User: An arginine juts from a positively charged patch on my target, a bacterial CHAD domain-containing protein. How does my 92-residue helical minibinder meet it?

Target: MAKSPWQQVTDRFGSKEALVKELQGLVEKTDLFVKKFSEAKGLERVSNRKLLRLHRIAKEVQERFGSRAKLIDSILEIEKRAKDADYRKRFEKYTLGRLLDLHEAAERRVRRAEKRARPKA

Starting binder: SEEEELVEQASPEERELARQFATEIVSLDTQQALALLAGNNELAGRLSRQLNRKSEEAYRILTQLNPGAYIVMQRAADRLDEEAEEILLELQ

The two are predicted to dock like this:
Amino acid sequence: MAKSPWQQVTDRFGSKEALVKELQGLVEKTDLFVKKFSEAKGLERVSNRKLLRLHRIAKEVQERFGSRAKLIDSILEIEKRAKDADYRKRFEKYTLGRLLDLHEAAERRVRRAEKRARPKA
Amino acid sequence: SEEEELVEQASPEERELARQFATEIVSLDTQQALALLAGNNELAGRLSRQLNRKSEEAYRILTQLNPGAYIVMQRAADRLDEEAEEILLELQ
């Protein structure tokens, strides 16, 4: 059965206040796109649905990469474009969620190429 | 899985209604966040109440039709959230 955002917050964090506090720490550590929003406008007024999504994304980025910039660096290294500053600028416009998807896609391509030795187009 | 079987049972009409609810919910959610960024707490409050009403309506209507339709709505909303976050990023 699907849980409402309120029930998910209660079950996983105990309260919206606890989720907001944890997310504020993540914003400071990872350069999340909401940093200005958290500092000036208060995350406690944001919907539970939005907070849960931001937390999921921020946590994954922090744990796997440490920051938005390092996530972009990792994508560029996989694609062998690390020195291409113009290409990097394209990635700086994407959301963290999209960047995570692009990173997974790049990893899948490498794993498939190594496993099956398929020609790249 | 049980979730995939439920989703597959949702009719084209149920899927379209779910997508319409997802669009409305993400739009209200995004507008509410934008109002907060602008310091417009009165508008943010109104949008929060509209969001709550629409979310309740979507849950009631979609789960009465087919629990899979509610899951379709949740998945559609997740996809729309990518675009909404790009808008918020541009404002920061």
């Amino acid at each position: 059965m699907a849980k409402s955002p309120w029930q998910q917050v209660t079950d996983r964090f105990g309260s919206k206040e606890a989720l907001v506090k944890e997310l504020q720490g993540l914003v400071e550590k990872t350069d999340l796109f909401v940093k200005k929003f958290s500092e000036a406008k208060g995350l406690e007024r944001v919907s539970n649905r939005k907070l849960l999504r931001l937390h999921r994304i921020a946590k994954e980025v922090q744990e796997r990469f440490g920051s938005r910039a390092k996530l972009i660096d990792s994508i560029l290294e996989i694609e062998k474009r690390a020195k291409d500053a113009d290409y990097r600028k394209r990635f700086e416009k994407y959301t963290l969620g999209r960047l995570l998807d692009l990173h997974e896609a790049a990893e899948r391509r490498v794993r498939r190429a190594e496993k099956r030795a398929r020609p790249k187009a | 899985s049980e979730e995939e079987e439920l989703v597959e049972q949702a009719s084209p009409e149920e899927r379209e209604l779910a997508r319409q609810f997802a669009t409305e919910i993400v739009s209200l959610d995004t507008q509410q966040a934008l109002a907060l960024l602008a310091g417009n707490n009165e508008l943010a409050g109104r949008l929060s109440r509209q969001l709550n009403r629409k979310s309740e309506e979507a849950y009631r209507i979609l789960t009465q039709l087919n629990p899979g339709a509610y899951i379709v709505m949740q998945r559609a909303a997740d996809r729309l959230d990518e675009e909404a976050e790009e808008i918020l990023l541009e404002l920061q």

Model: That is target R49, which forms salt bridges with binder D29 and D81. Acidic residues on binder helix 4 also pair with target K50, R53 and R98, while binder leucines rest against target F33 and F37. All structures and effects on binding here are a prediction model's presumably reasonable guesses, not measurements.

User: Would Q32D be considered an affinity-maturing mutation?

Model: No, it is predicted to erode affinity. Binder Q32, on helix 2, hydrogen-bonds to the backbone of target R45. Aspartate is shorter and lacks glutamine's hydrogen-bond donor, so it may lose that link. The variant cannot be placed reliably on the target, which leaves this explanation uncertain. The starting design stays.

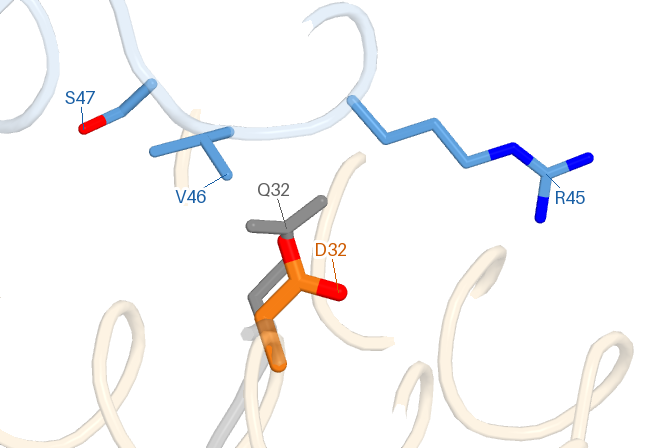
Q32D, with the old side chain in gray, the new one in orange and target R45, V46 and S47 in blue. Throughout, dashed lines are the polar contacts of just the one model drawn; the description keeps to bonds found in a majority of the models.

User: I need a binder at least as good as the best design so far. Does A44W+D78E clear that bar?

Model: Yes, and it is predicted to surpass it by far. On binder helix 3, A44 has no lasting contact, whereas W44 lies against target R45 and hydrogen-bonds to its backbone. On helix 4, position 78 only grazes target R53 with either acid. The salt bridge to target K50 passes from binder D81 to D29, and binder Q32 loses its hydrogen bond.

A broad aromatic ring suits arginine's flat charged group, so tryptophan is a plausible contributor, though this trial does not separate the mutations. Both are carried forward.

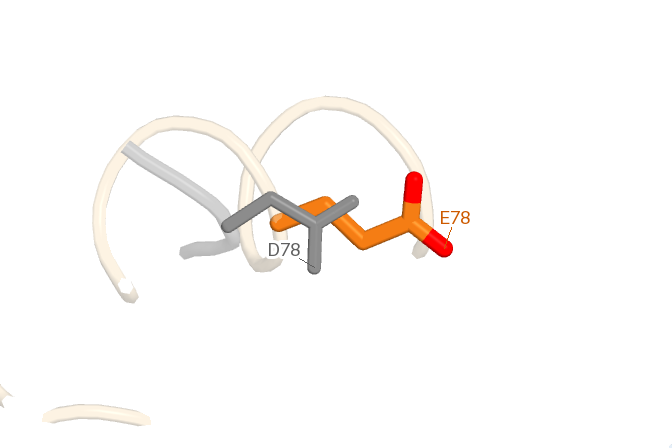
D78E, with no target residue close enough to be drawn.

User: What consequence does I25Y have for binding?

Model: Predicted binding becomes much weaker. Binder I25, on helix 2, just brushes target R49, while tyrosine presses against it, and binder D29 gains contact with target K50. Added contact does not explain the loss, although the larger ring might crowd an arginine already engaged in salt bridges. Isoleucine stays.

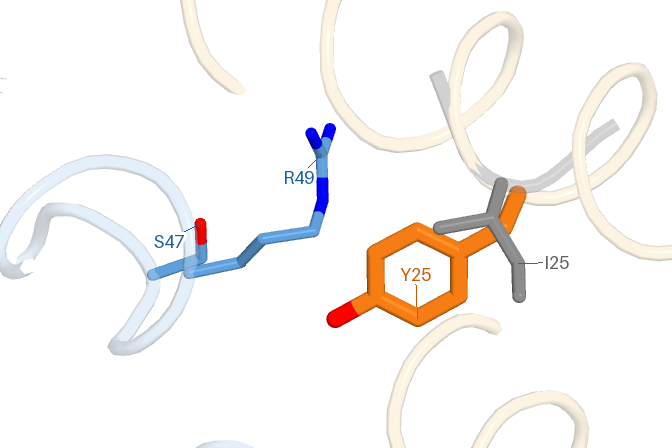
I25Y beside target S47 and R49.

User: What happens when the binder carries L89Y?

Model: Binding is expected to stay level. Binder L89, near the end of helix 4, rests on target T95. Tyrosine keeps that contact and reaches target F33, as does binder Q92. There seems to be room for a ring here but little reward, so the mutation is not kept.

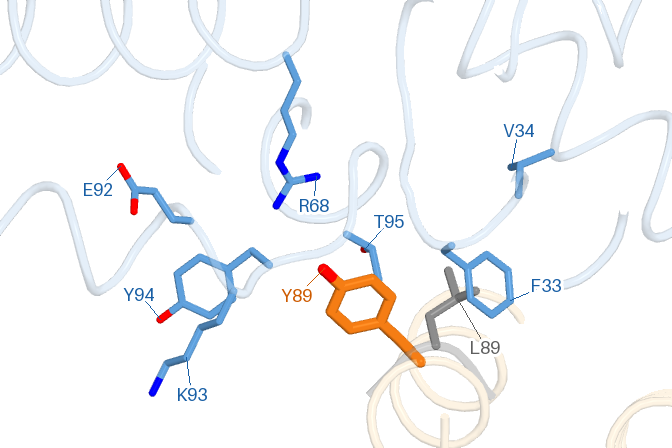
L89Y among target residues including F33, K93, Y94 and T95.

User: If V26N were made, would binding suffer?

Model: Yes, it is predicted to suffer. Valine and asparagine at this helix 2 position both make only glancing contact with target R49. Elsewhere, binder D29 settles against target K50, and binder E85 leaves target T95. The local contacts offer no clear cause, though asparagine is polar and a poor helix former. Valine stays.

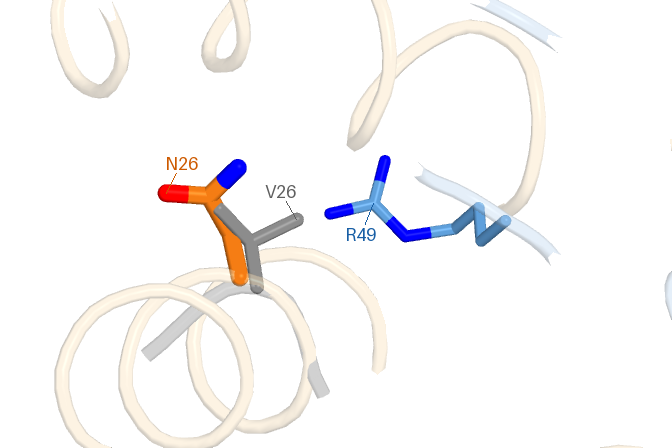
V26N near target R49.

User: Might L89N be expected to bind more poorly?

Model: No, modelled binding is similar. Like leucine, asparagine touches target T95. It adds contact with target F33 and a hydrogen bond to the backbone of target K93, while its own backbone bonds to target K36. Binder E82 loses its salt bridge to target R53. These changes may offset each other, or the position may matter little. Leucine is retained.

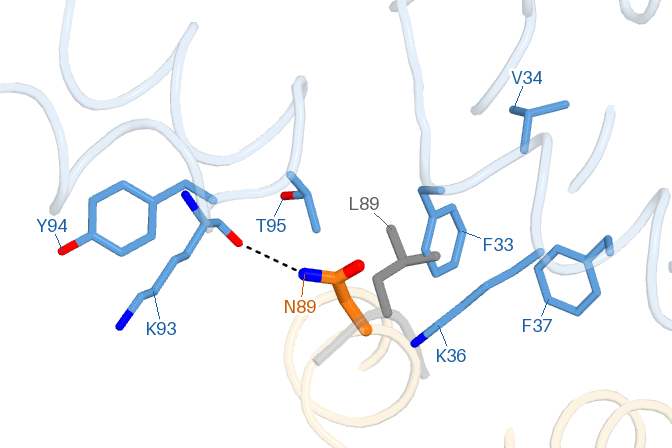
L89N with target residues including F33, K36, K93 and T95.

User: Would W44A+Y70L mature affinity?

Model: No, predicted affinity erodes sharply. Alanine gives up the tryptophan's packing and hydrogen bond with target R45. On binder helix 4, Y70 touches target A2 and S4, whereas leucine reaches only A2. The binder shifts, and its E56 and Y59 pick up target S4 and K3, while its Q74 and E85 lose target K3 and T95.

This fits a useful role for W44, but Y70L could share the blame. Neither mutation is kept.

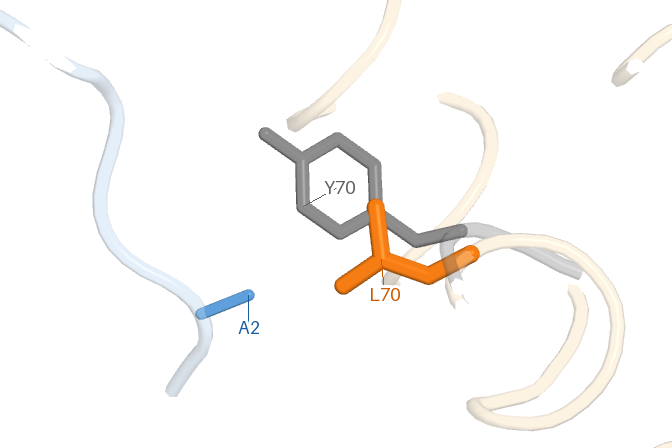
Y70L near target A2, with the old binder laid onto the new pose.

User: Is D29Y at least as good as the best design so far?

Model: No, it falls far short in the predictions. Binder D29, on helix 2, hydrogen-bonds to target S47 and forms salt bridges with target R49 and K50. Tyrosine removes the charge and adds bulk, which presumably disrupts this arrangement. No dependable bound structure emerges, so its own contacts are unknown. Aspartate stays.

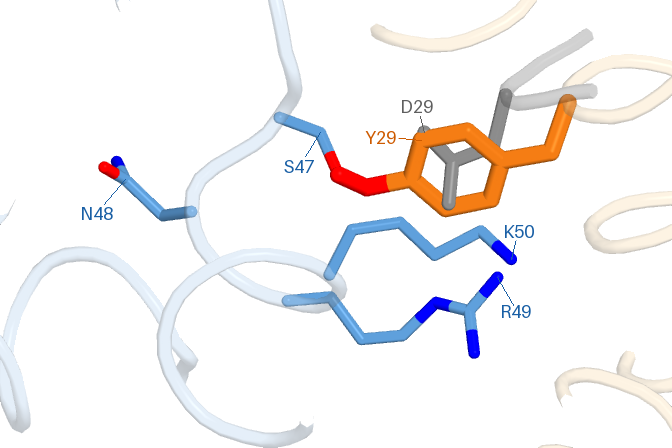
D29Y with target S47, N48, R49 and K50.

User: What does E78V+E85Q do to binding?

Model: Computed binding becomes weaker. On binder helix 4, valine loses the faint contact that E78 has with target R53. Binder E85 pairs with that arginine and rests on target T95, whereas glutamine hydrogen-bonds to target D101 instead. Binder E82 also loses its bridge to target R53, and binder A33 leaves target F37.

Removing acids opposite a basic surface probably costs attraction, though each mutation's share is unknown. Both glutamates stay.

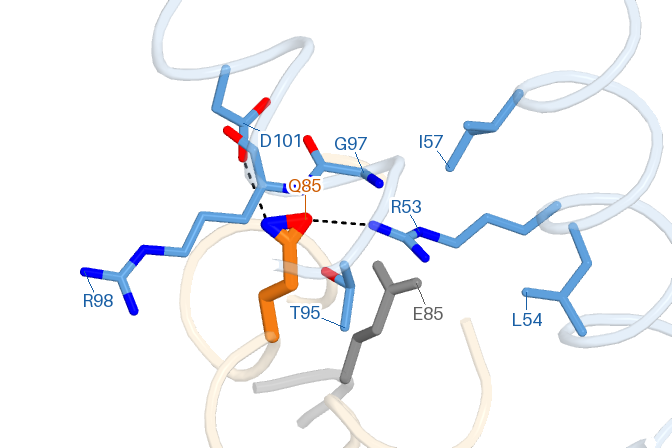
E85Q among target residues including R53, T95, R98 and D101.

User: What happens to binding with D29Q?

Model: It is expected to deteriorate greatly. Glutamine can hydrogen-bond, but it is longer than aspartate and cannot form the salt bridges to target R49 and K50. The modelled placement is too uncertain to read new contacts from. Together with D29Y, this suggests that the site favors a short, negatively charged side chain, and D29 remains.

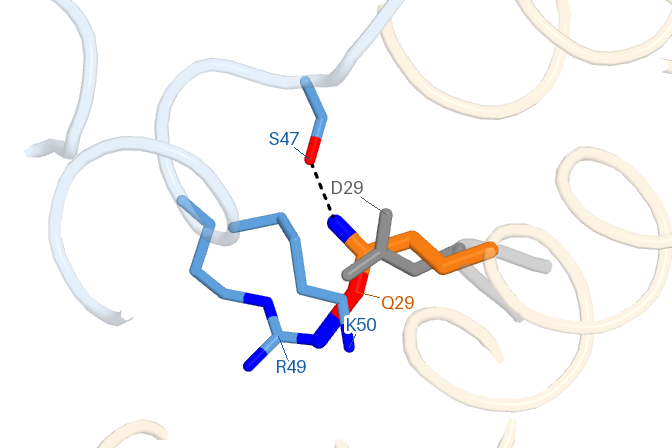
D29Q with target S47, R49 and K50.

User: Would binding suffer with I25K?

Model: Yes, and the predicted loss is large. Lysine, like isoleucine, hardly reaches target R49. Binder D29 gains contact with target K50, but binder A33 leaves target F37 and binder E86 loses its bridge to target R98. Repulsion from the arginine may contribute. Since neutral tyrosine also fares badly, isoleucine's shape probably matters too, and it stays.

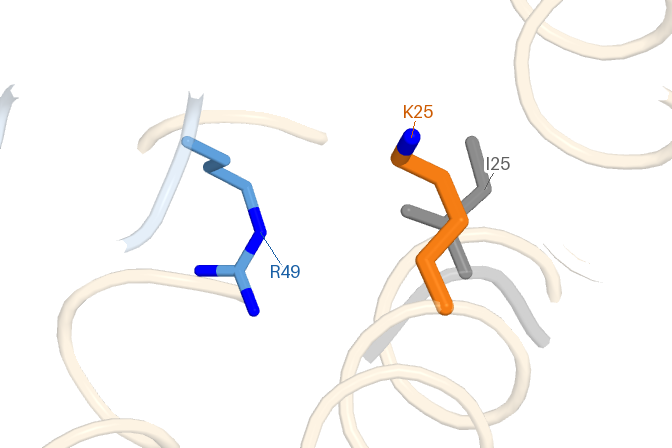
I25K next to target R49.

User: Might the L51K variant bind more poorly?

Model: Yes, much poorer binding is expected. On binder helix 3, both side chains only skim target S47. Binder E78 and D81 gain salt bridges to target R56 and K50, but binder A33 and L37 leave target F37, and binder W44 loses its hydrogen bond. A long, positive side chain may fit badly near this basic patch. The mutation is dropped.

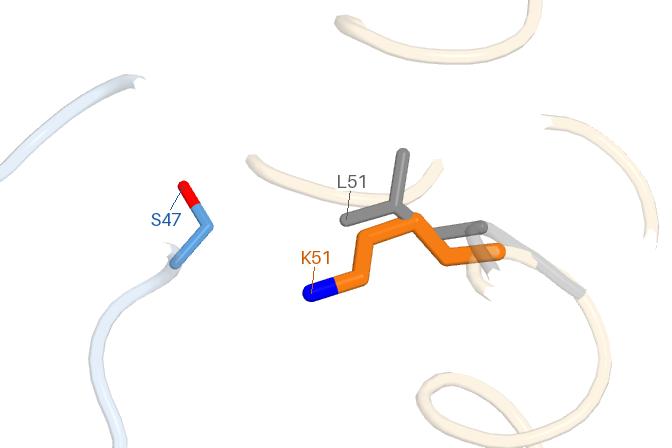
L51K near target S47.

User: Does V26L count as affinity maturation?

Model: No, modelled affinity declines. Leucine loses valine's light touch on target R49, and the binder shifts. Its Q32 and N52 gain hydrogen bonds to the target backbone, but its D29 loses the bond to target S47, and its A33 and L37 leave target F37. With asparagine also worse, valine's compact, branched shape may help seat helix 2. V26 stays.

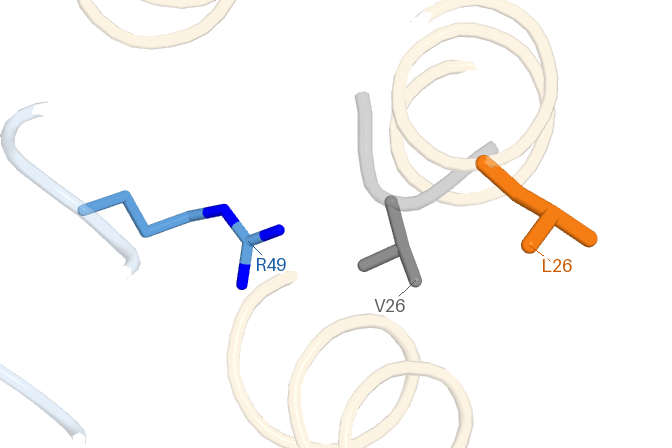
V26L with target R49.

User: Does L37V+E86D clear the bar set by the best design so far?

Model: Yes, it is predicted to match it. Binder L37, on helix 2, lies against target K36 and F37, while the shorter valine makes no lasting contact. On helix 4, E86 pairs with target R98, while aspartate merely grazes target T95. Binder E82 also loses its bridge to target R53. These contacts appear dispensable in this combination, but the pair brings no gain and is not kept.

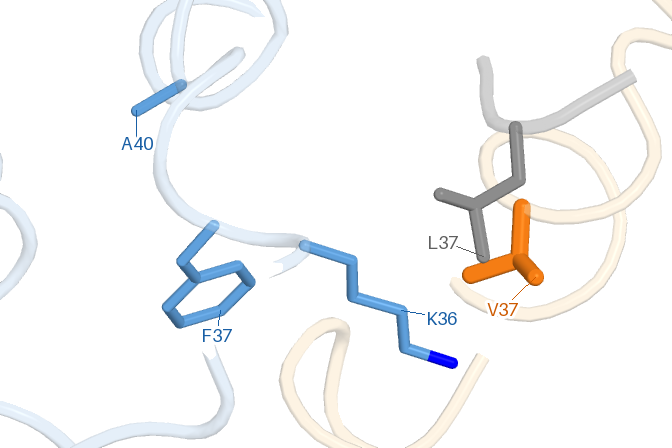
L37V with target K36, F37 and A40.

User: What consequence does L36I+L89A have?

Model: Essentially none is predicted for binding. Binder L36, on helix 2, touches target F37 and R45, and isoleucine adds target G42 and V46. Alanine at binder position 89 trades packing on target T95 for faint contact with it and target K36. Binder Q32 gains a hydrogen bond to the backbone of target S47. The mutations could each be neutral or could cancel out, and neither is carried forward.

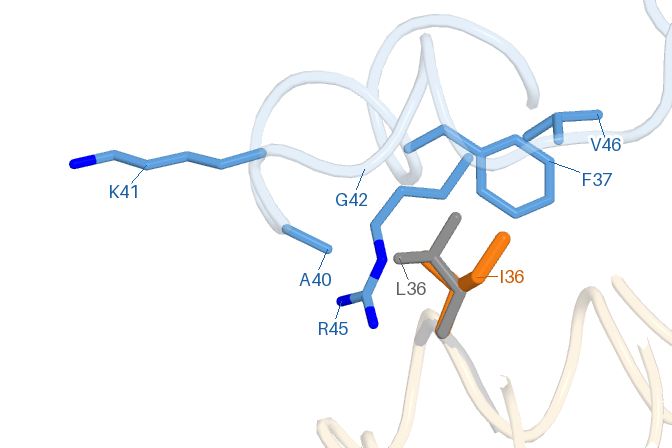
L36I among target residues including F37, G42, R45 and V46.

User: What happens when the binder carries L51A?

Model: Binding is predicted to improve. Alanine, like leucine, scarcely touches target S47, but the binder settles differently. Its S48 gains a hydrogen bond to the backbone of target R45, and its I25 rests on target R49. Binder D29 now packs against target K50 without a salt bridge, while binder L36 and L37 lose contact with target R45 and F37, respectively.

Given the result with lysine, a small side chain may let helix 3 sit more comfortably against the target. L51A is kept.

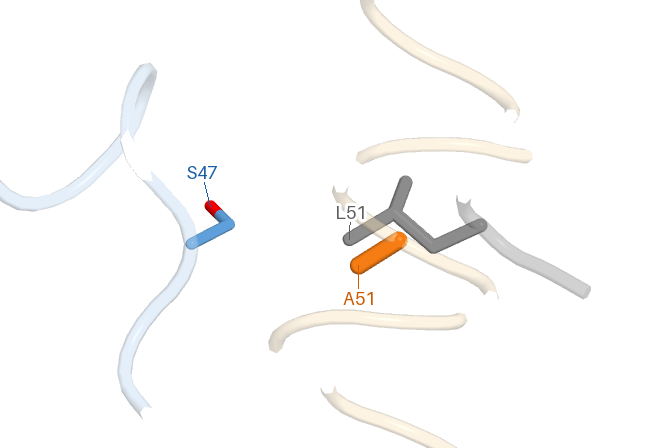
L51A near target S47.

User: Which design ranks best overall?

Model: The one carrying A44W+L51A+D78E, which is predicted to bind far better than the start and has a confidently modelled interface.

Final binder: SEEEELVEQASPEERELARQFATEIVSLDTQQALALLAGNNELWGRLSRQANRKSEEAYRILTQLNPGAYIVMQRAAERLDEEAEEILLELQ

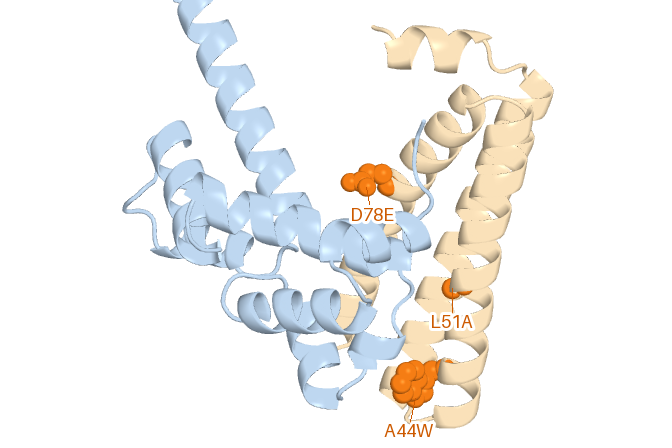
The whole final complex, with the target in pale blue, the binder in pale orange and side chains that differ from the start as orange spheres.

User: What does this target want from a binder?

Model: The predictions favor acids facing its basic patch. Binder D29 engages target S47 and R49, and binder E78, D81 and E85 together pair with target R49, K50, R53 and R56. They also favor a small residue at binder position 51, the branched hydrophobic I25 and V26, and probably tryptophan at 44 against target R45, though that mutation never appears alone.

Around this core, binder A33 and L36 cover target F37, binder L88 meets target F33, and binder E56, Y59 and Y70 contact the target's N-terminus. Binder position 89 tolerates varied side chains, while 36, 37 and 86 accept conservative changes in the pairs tried.

The predictions disfavor neutral replacements for binder D29, removing the acids at 78 and 85 together, lysine at 25 or 51, and extra bulk at 25 or 26, even when new contacts appear.